Researcher: What is the target, and where does the binder sit?

Modeller: The target is a DUF1827 family protein from Lapidilactobacillus; DUF marks a domain of unknown function. The chain modelled here may be only one domain of it.

Target sequence: MRLFDVTNNFRDLVHHQLAGTDANLVKVYSLGNVTVLHTKAPTHEEILLKSDHRNIRDDEVNFVVESLTHLNSDQLEVIHGHHLAEVSINLPIAQ

Researcher: The binder is a minibinder of 88 residues, and this is where it begins.

Starting design: SKLERAKEFLKKAKEILEKIKKAEKKGKVSPRFLQDYINSVVMLENHVIDLEEAIEEGDEEEIALAEEDIKDRIEIIEKLIKEFEALQ

Predicted structure:
Amino acid sequence: MRLFDVTNNFRDLVHHQLAGTDANLVKVYSLGNVTVLHTKAPTHEEILLKSDHRNIRDDEVNFVVESLTHLNSDQLEVIHGHHLAEVSINLPIAQ
Amino acid sequence: SKLERAKEFLKKAKEILEKIKKAEKKGKVSPRFLQDYINSVVMLENHVIDLEEAIEEGDEEEIALAEEDIKDRIEIIEKLIKEFEALQ
């Protein structure tokens, strides 16, 4: 599996999605047909995985989390939804 | 091979992209439609790279995943092309 940096291709779409939030875009990646949105807010980072046609697999979440954060996904809460998965990483105030 | 067919489709999709760019400049398609088409072509390019790497490594599971991704993306691009043709 390989992450492709597609931030420039998706920047305008992501800016619409982030409008009105305190999150800033870090990067956008593709992993096969999965789009990976990495954002950062003052108190947390968020990694959102989204697909147009299927649910996100656990191995996709694991790979993305390890690649972007160097954390083990077993240490994080993963929230699965319809064709999406979300990982929030709380930042301590002193981090 | 599925890889060769994907590369031929990708070449054709890029030729159609130039027509869509011209149509967008004329106001016949929206800038959002053009961006959606561009993004789908980029995704197909990435799937072809995934397939090439999987074949080189001999990883049969990754080959099957990349071939499925290619099939799905080609269907998406074909739908976008039909939408484009309907707007002309």
């Amino acid at each position: 599996m390989r992450l492709f940096d597609v931030t420039n291709n998706f920047r305008d779409l992501v800016h619409h999605q982030l409008a009105g939030t305190d999150a800033n875009l870090v990067k956008v990646y593709s992993l096969g047909n999965v789009t990976v949105l990495h954002t950062k807010a003052p108190t947390h980072e968020e990694i959102l995985l989204k697909s147009d046609h299927r649910n996100i697999r656990d191995d996709e979440v694991n790979f993305v989390v390890e690649s972007l954060t160097h954390l083990n996904s077993d240490q994080l809460e993963v929230i699965h939804g319809h064709h999406l998965a979300e990982v929030s990483i709380n930042l301590p105030i002193a981090q | 091979s599925k890889l060769e067919r994907a590369k031929e489709f990708l070449k054709k999709a890029k030729e159609i992209l130039e027509k869509i760019k011209k149509a967008e400049k004329k106001g016949k398609v929206s800038p959002r439609f053009l961006q959606d088409y561009i993004n789908s072509v980029v995704m197909l390019e990435n799937h072809v790279i995934d397939l090439e790497e999987a074949i080189e490594e001999g990883d049969e599971e990754e080959i099957a995943l990349a071939e499925e991704d290619i099939k799905d993306r080609i269907e998406i691009i074909e739908k976008l092309i039909k939408e484009f043709e309907a707007l002309q």

Modeller: The target's site is mostly loop: M1, R2, F4, V6, N9, F10, G32, N33, D52, H53 and R57. R11 and D12 add a piece of helix, and S30, V34 and T35 add strand. It therefore mixes greasy patches, such as F4 and F10, with polar asparagines and charges of both signs. Every structure and every verdict here is computed from a modelled interface, not measured, so whether any design binds is unknown.

Researcher: What does the starting design touch?

Modeller: That can't be said. Its modelled pose is too uncertain for contacts to be read, so a variant of it can be ranked but not explained residue by residue.

Researcher: Take R32L with I49R, both in binder helix 2. One replacement removes a positive charge and the other adds one, and the old contacts are unreadable. How does the pair fare?

Modeller: It is predicted to be damaging, so the starting design remains the best design so far. The new pose is equally unclear, and the contacts can't say which replacement is responsible.

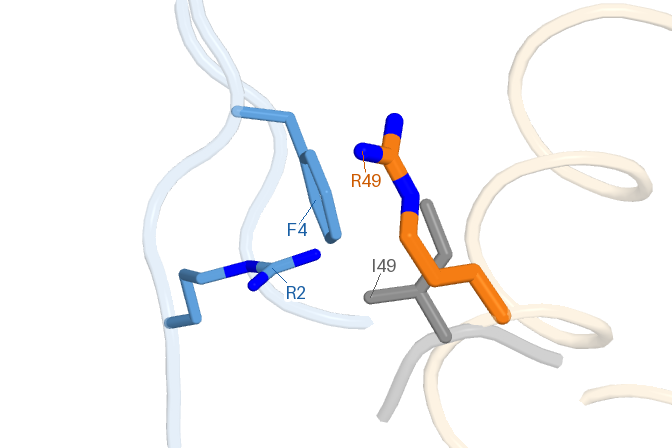
Close-up of I49R, with the old side chain in gray, the new one in orange and the target's R2 and F4 in blue. In every panel, a dashed line is a polar contact in that particular model; the text counts only contacts that most of the models share.

Researcher: Now I49F in helix 2 with D69L in helix 3. The first trades one greasy side chain for a larger, aromatic one; the second swaps a negative charge for a greasy group. Neither old residue has a readable contact.

Modeller: By the score this variant is inferior, and the starting design stands. No dependable contacts appear, so the cause stays open.

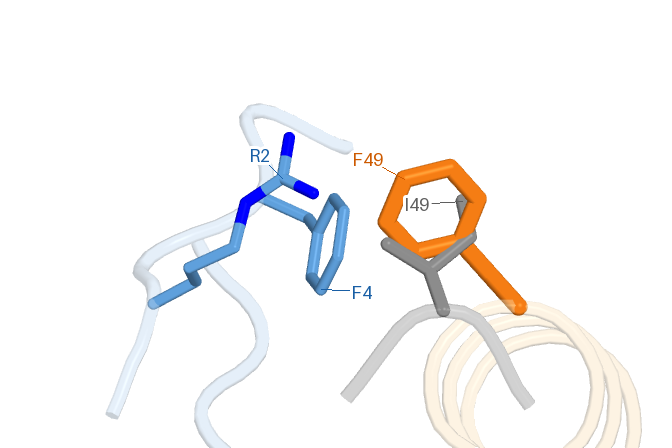
Close-up of I49F, drawn with the target's R2 and F4.

Researcher: N46Q in helix 2 and I76V in helix 3 are gentler. Glutamine is a longer relative of asparagine, and valine is slightly smaller than isoleucine. Again, the old contacts are unknown. Does the pair matter?

Modeller: It is computed to be unfavorable, and neither replacement is kept. Even conservative changes can cost something, though with no clear pose the contacts don't show how.

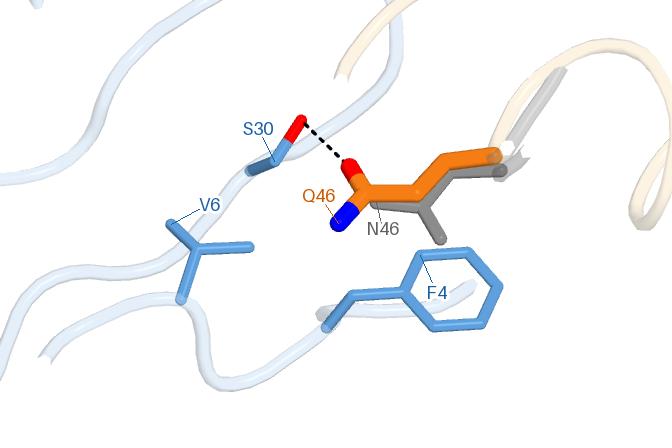
Close-up of N46Q, drawn with the target's F4, V6 and S30.

Researcher: What about R73K with I76R, both in helix 3? Lysine keeps the positive charge at 73, while arginine puts a new one where 76 was greasy. What the old pair touches is still unresolved.

Modeller: The model predicts this variant to be damaging, and the starting design is still the best design so far. A second positive charge close by in the sequence may be unwelcome, but that is only an inference, since no contacts can be read.

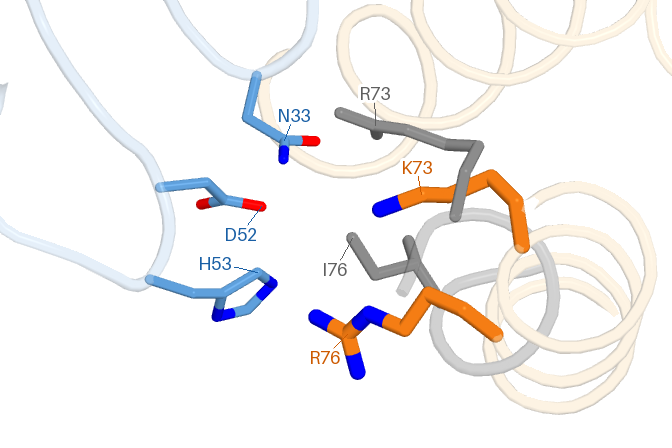
Close-up of R73K and I76R, drawn with the target's N33, D52 and H53.

Researcher: Next, I49Q in helix 2 and D72S in helix 3. One makes a greasy position polar, and the other removes a negative charge. There are no old contacts to report for either.

Modeller: The pair is inferior by the score and is dropped. Position 49 has now appeared as arginine, phenylalanine and glutamine, each time in a losing pair, yet always with a partner that could share the blame.

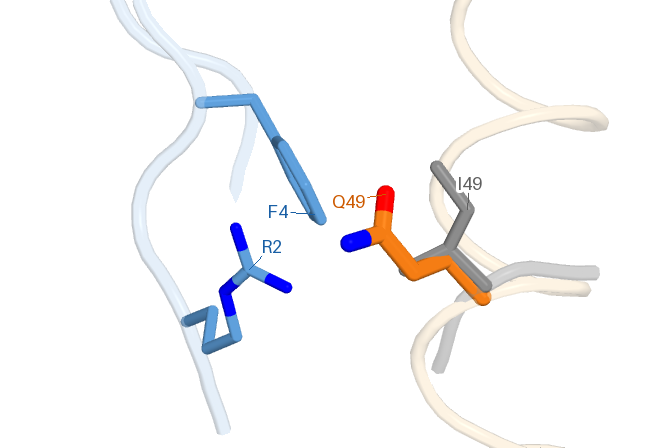
Close-up of I49Q, drawn with the target's R2 and F4.

Researcher: R32L returns, this time with E53F, also in helix 2. Both replacements trade a charge for a greasy side chain, and the old contacts remain unreadable.

Modeller: This one is predicted to be tolerated: it ranks about level with the starting design, which is kept. As R32L does no clear harm in this company, suspicion in its earlier pairing shifts towards I49R, without proof.

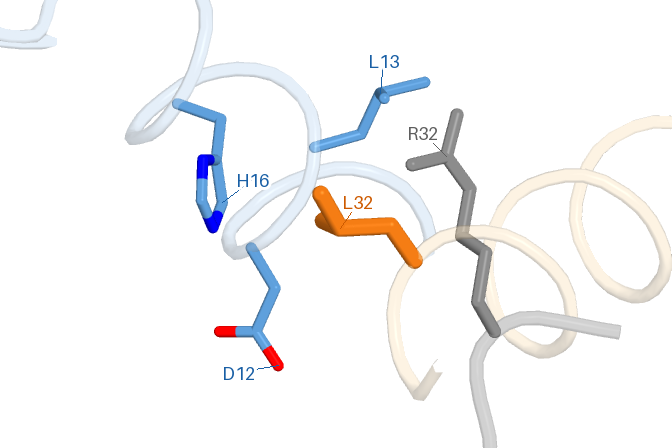
Close-up of R32L, drawn with the target's D12, L13 and H16.

Researcher: D69E and D72N are both in helix 3. The first keeps the negative charge on a longer side chain; the second keeps the size but loses the charge. Their old contacts are unknown too.

Modeller: Together they are computed to be unfavorable, so neither is carried forward. The pose gives no reason, and the pair can't be split.

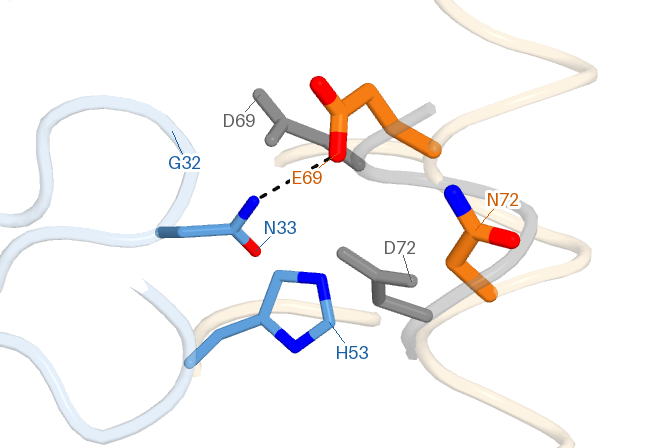
Close-up of D69E and D72N, drawn with the target's G32, N33 and H53.

Researcher: And D69Q with R73H, again in helix 3? Glutamine is neutral, and histidine is a weaker carrier of positive charge than arginine. Nothing firm is known of what D69 or R73 touches.

Modeller: That variant is predicted to be damaging, and the starting design holds its place. Weakened charge at 73 is a possible cause, but no contact confirms it.

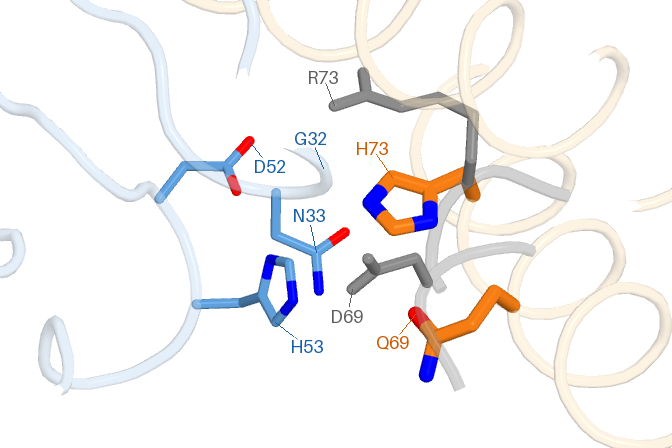
Close-up of R73H and D69Q, drawn with the target's G32, N33, D52 and H53.

Researcher: I38K puts a positive charge on a greasy position in helix 2, and D69E comes with it in helix 3. Here too the old contacts are unresolved.

Modeller: The result is inferior by the score, and both replacements are discarded. D69E has now been in two losing pairs, which is suggestive but isolates nothing.

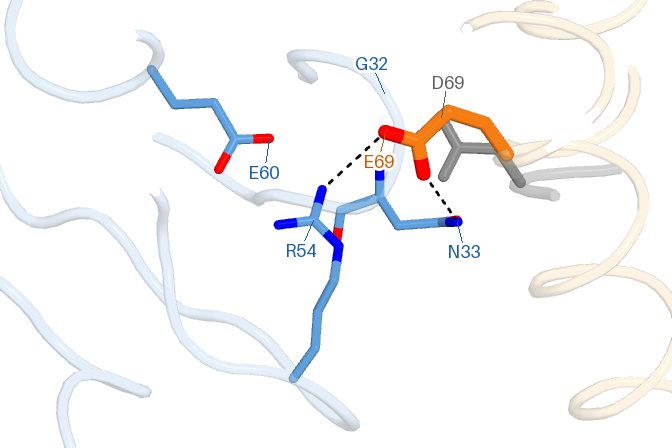
Close-up of D69E, drawn with the target's G32, N33, R54 and E60.

Researcher: Consider D69N with R73K, both in helix 3. Asparagine matches aspartate in size but has no charge, and lysine keeps the charge of arginine. Are the old contacts any clearer?

Modeller: No, and the pair is computed to be unfavorable, so the starting design is still the best design so far. Why a change this mild should cost anything can't be read from the model.

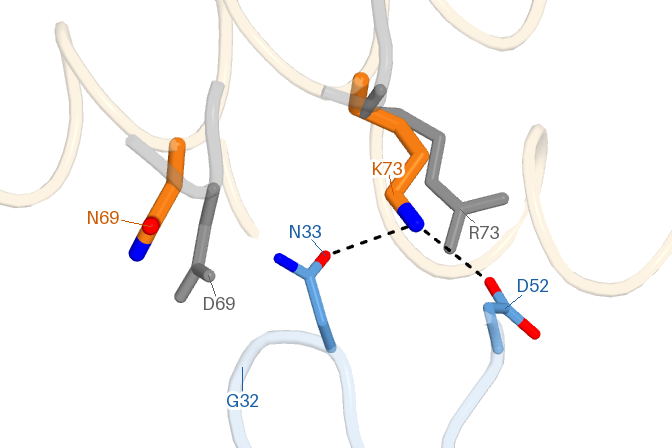
Close-up of R73K and D69N, drawn with the target's G32, N33 and D52.

Researcher: V42T and D50V are both in helix 2. The first makes a greasy side chain polar at nearly the same size, and the second makes a charged one greasy. The old residues have no readable contacts.

Modeller: The pair is predicted to be strongly advantageous and becomes the best design so far. The modelled pose is now clear enough to read: T42 hydrogen-bonds to the target's N9 and rests against it, while V50 sits against F4. A plausible reason is matched polarity, polar beside polar and greasy beside greasy. How the gain divides between the two is unknown.

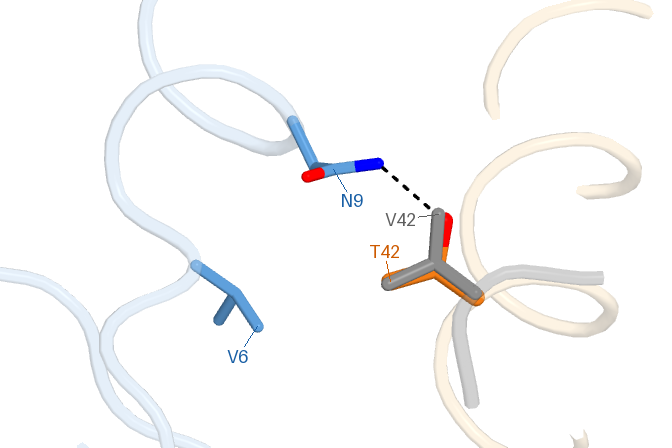
Close-up of V42T, drawn with the target's V6 and N9.

Researcher: With contacts visible, take E62D and D69S in helix 3. The side chain of E62 hydrogen-bonds to the backbone of the target's M1, and D69 uses its own backbone to hydrogen-bond to N33.

Modeller: This variant is predicted to be severely damaging and is rejected. The pose is no longer reliable, so neither contact can be confirmed. Aspartate is shorter than glutamate and may not reach M1, but D69S could be at fault as well.

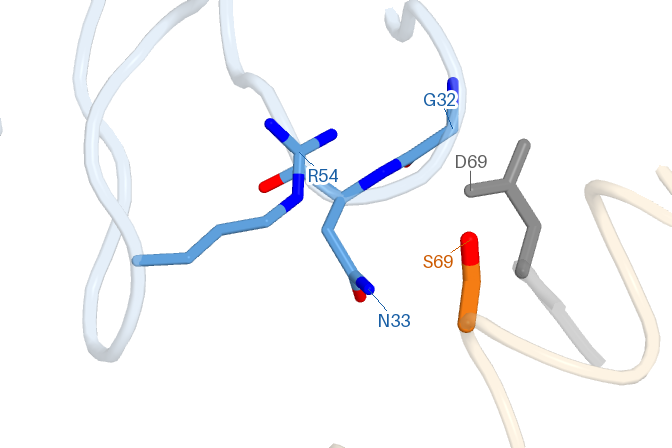
Close-up of D69S, drawn with the target's G32, N33 and R54.

Researcher: Q35Y and N46F both bring aromatic rings into helix 2. In the best design so far, the side chain of Q35 hydrogen-bonds to the backbone of N9, and N46 lies against F4.

Modeller: The pair is predicted to be tolerated, with no real change in rank, and isn't carried forward. Y35 now rests against the target's H16, and F46 covers F4 and V6. I38 gains L13, and T42 and M43 gain F10. In exchange, the hydrogen bonds from Q35 and T42 to N9 disappear, as do the contacts of R32 with L13 and N39 with N9. New greasy contact may roughly offset the lost polar contact.

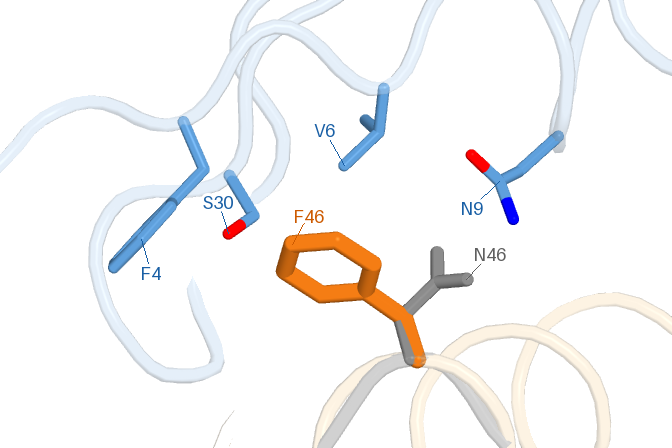
Close-up of N46F, with the old binder laid onto the new pose and the target's F4, V6, N9 and S30 drawn.

Researcher: N39L is in helix 2 and I76S in helix 3. N39 sits against N9 and F10, and I76 against H53. One replacement turns polar to greasy, the other greasy to polar.

Modeller: The model predicts severe damage, and the best design so far is unchanged. No trustworthy contacts remain. Serine is small and polar, so it probably can't replace the greasy bulk of I76 beside H53, though N39L may contribute just as much.

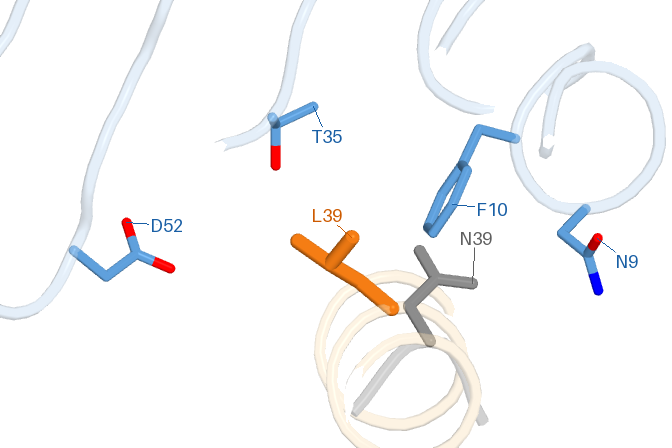
Close-up of N39L, drawn with the target's N9, F10, T35 and D52.

Researcher: What of H47N in helix 2 with D69G in helix 3? H47 touches G32 and N33 and hydrogen-bonds to N33. D69 still reaches N33 through its backbone.

Modeller: Together they are predicted to be advantageous, and both are carried forward. N47 keeps its contact with G32 and its hydrogen bond to N33, and G69 keeps the backbone hydrogen bond. T42 and M43 now reach F10, M43 also meets S30, and N39 loses N9. Asparagine may do the polar job of histidine with less bulk, but the share owed to D69G is unresolved.

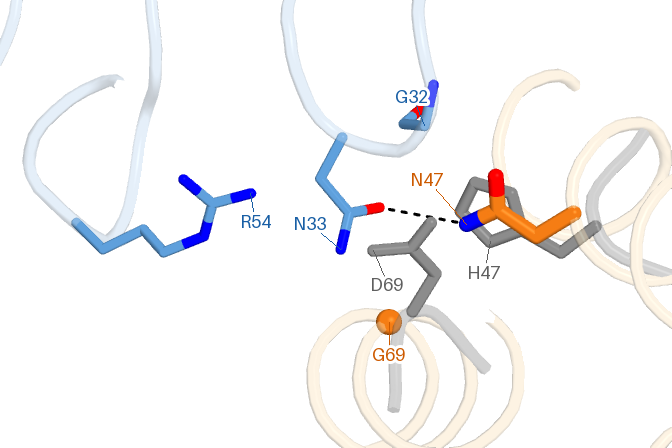
Close-up of H47N and D69G, drawn with the target's G32, N33 and R54.

Researcher: E53A is in helix 2 and R73P in helix 3. E53 forms a salt bridge with the target's R2. R73 forms one with D52, and also touches N33 and hydrogen-bonds to it.

Modeller: This variant is far inferior by the score, and the best design so far stays in place. Its pose is too uncertain to show any contacts. Each replacement removes a charge that faces an opposite one, which is a likely contributor, but the two losses can't be told apart.

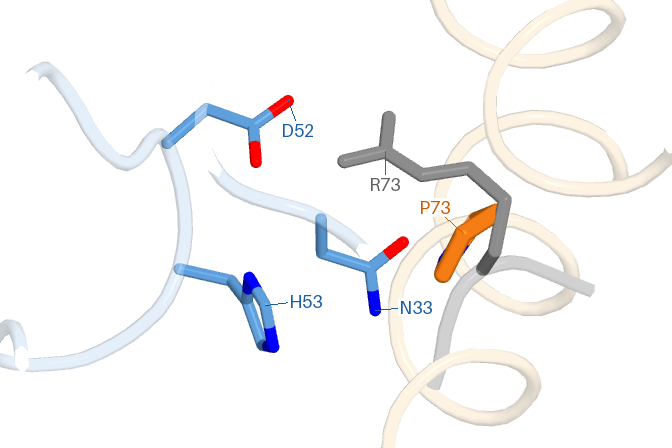
Close-up of R73P, with the variant laid onto the earlier design's pose and the target's N33, D52 and H53 drawn.

Researcher: I38T and N39D are neighbors in helix 2. I38 only grazes N9, and N39 sits against F10.

Modeller: The pair is computed to be favorable, and both replacements are kept. T38 still only grazes N9. The side chain of D39 hydrogen-bonds to N9 and to the backbone of F10, and rests against both residues. R32 gains a salt bridge with D12, while Q35 loses its hydrogen bond to N9, T42 loses F10 and M43 loses S30. Aspartate's charged, polar side chain probably suits this polar spot, although I38T isn't tested apart from it.

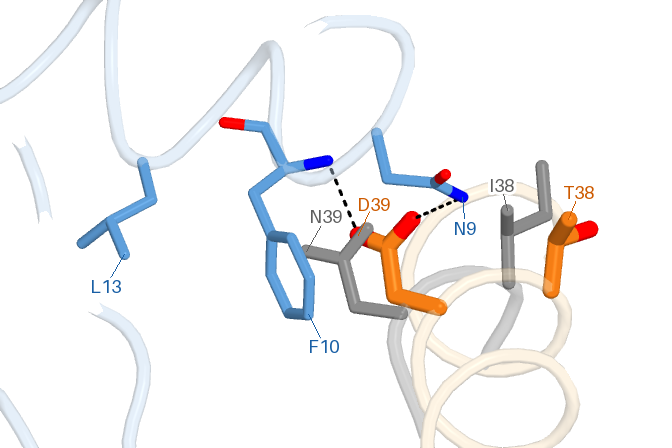
Close-up of N39D and I38T, drawn with the target's N9, F10 and L13.

Researcher: Now T42L and I49V, both in helix 2. T42 hydrogen-bonds to N9 and rests against it, and I49 sits against F4.

Modeller: They are predicted to be severely damaging, so neither is adopted. L42 shifts to F10, and V49 has no lasting contact with the target. The salt bridge from R32 to D12 and the hydrogen bond from D39 to N9 go too. Leucine's side chain can't hydrogen-bond to N9, a likely part of the loss, with the smaller V49 perhaps adding to it.

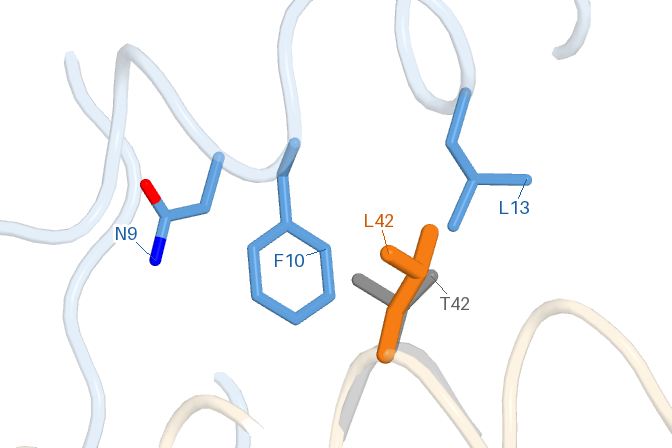
Close-up of T42L, with the old binder laid onto the new pose and the target's N9, F10 and L13 drawn.

Researcher: Which design is best overall?

Modeller: The one carrying V42T, D50V, H47N, D69G, I38T and N39D. It ranks far above the starting design, and its modelled interface is a confident one.

Final design: SKLERAKEFLKKAKEILEKIKKAEKKGKVSPRFLQDYTDSVTMLENNVIVLEEAIEEGDEEEIALAEEGIKDRIEIIEKLIKEFEALQ

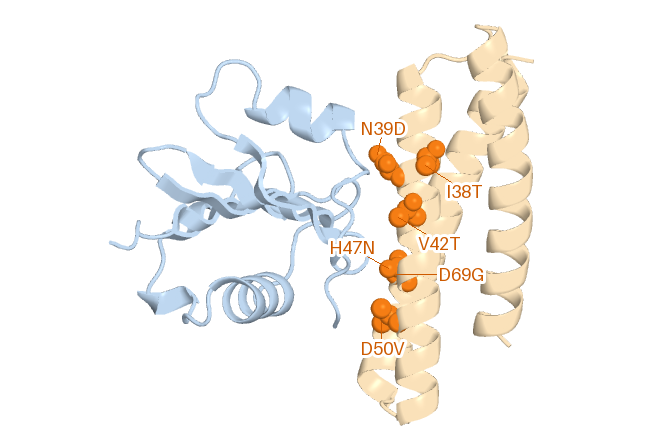
The whole final complex, with the target in pale blue, the binder in pale orange and the side chains that differ from the start as orange spheres.

Researcher: What, then, does this target want from a binder?

Modeller: The predictions favor a polar stretch of helix 2 facing N9 and F10. D39 and T42 both hydrogen-bond to N9, and leucine at either position appears only in a badly losing pair. Nearby, M43 lies against F10, N33 and T35, and N47 supplies a small polar side chain for G32 and N33.

F4 calls for greasy partners, I49 and V50. Every replacement tried at 49, whether charged, polar, aromatic or merely smaller, is in a losing pair, so isoleucine looks worth keeping. N46 touches F4 and hydrogen-bonds to S30; phenylalanine there is tolerated alongside Q35Y.

Charges should meet their opposites: R73 with D52, E53 with R2, R32 with D12. At 73 even lysine loses, always with a partner, so charge alone may not be enough. E53 is less certain, because E53F is tolerated in the starting design. D36 lies near D12 with the same charge, a possible weakness that no variant tests.

In helix 3, the predictions favor keeping E62 for the backbone of M1, D72 for a hydrogen bond to H53, and greasy I76 beside H53. G69 needs only its backbone to reach N33. What to avoid is greasy side chains facing N9, polar or charged ones facing F4, and the loss of R73. Since every variant pairs two replacements, these are leanings rather than proofs for any single position.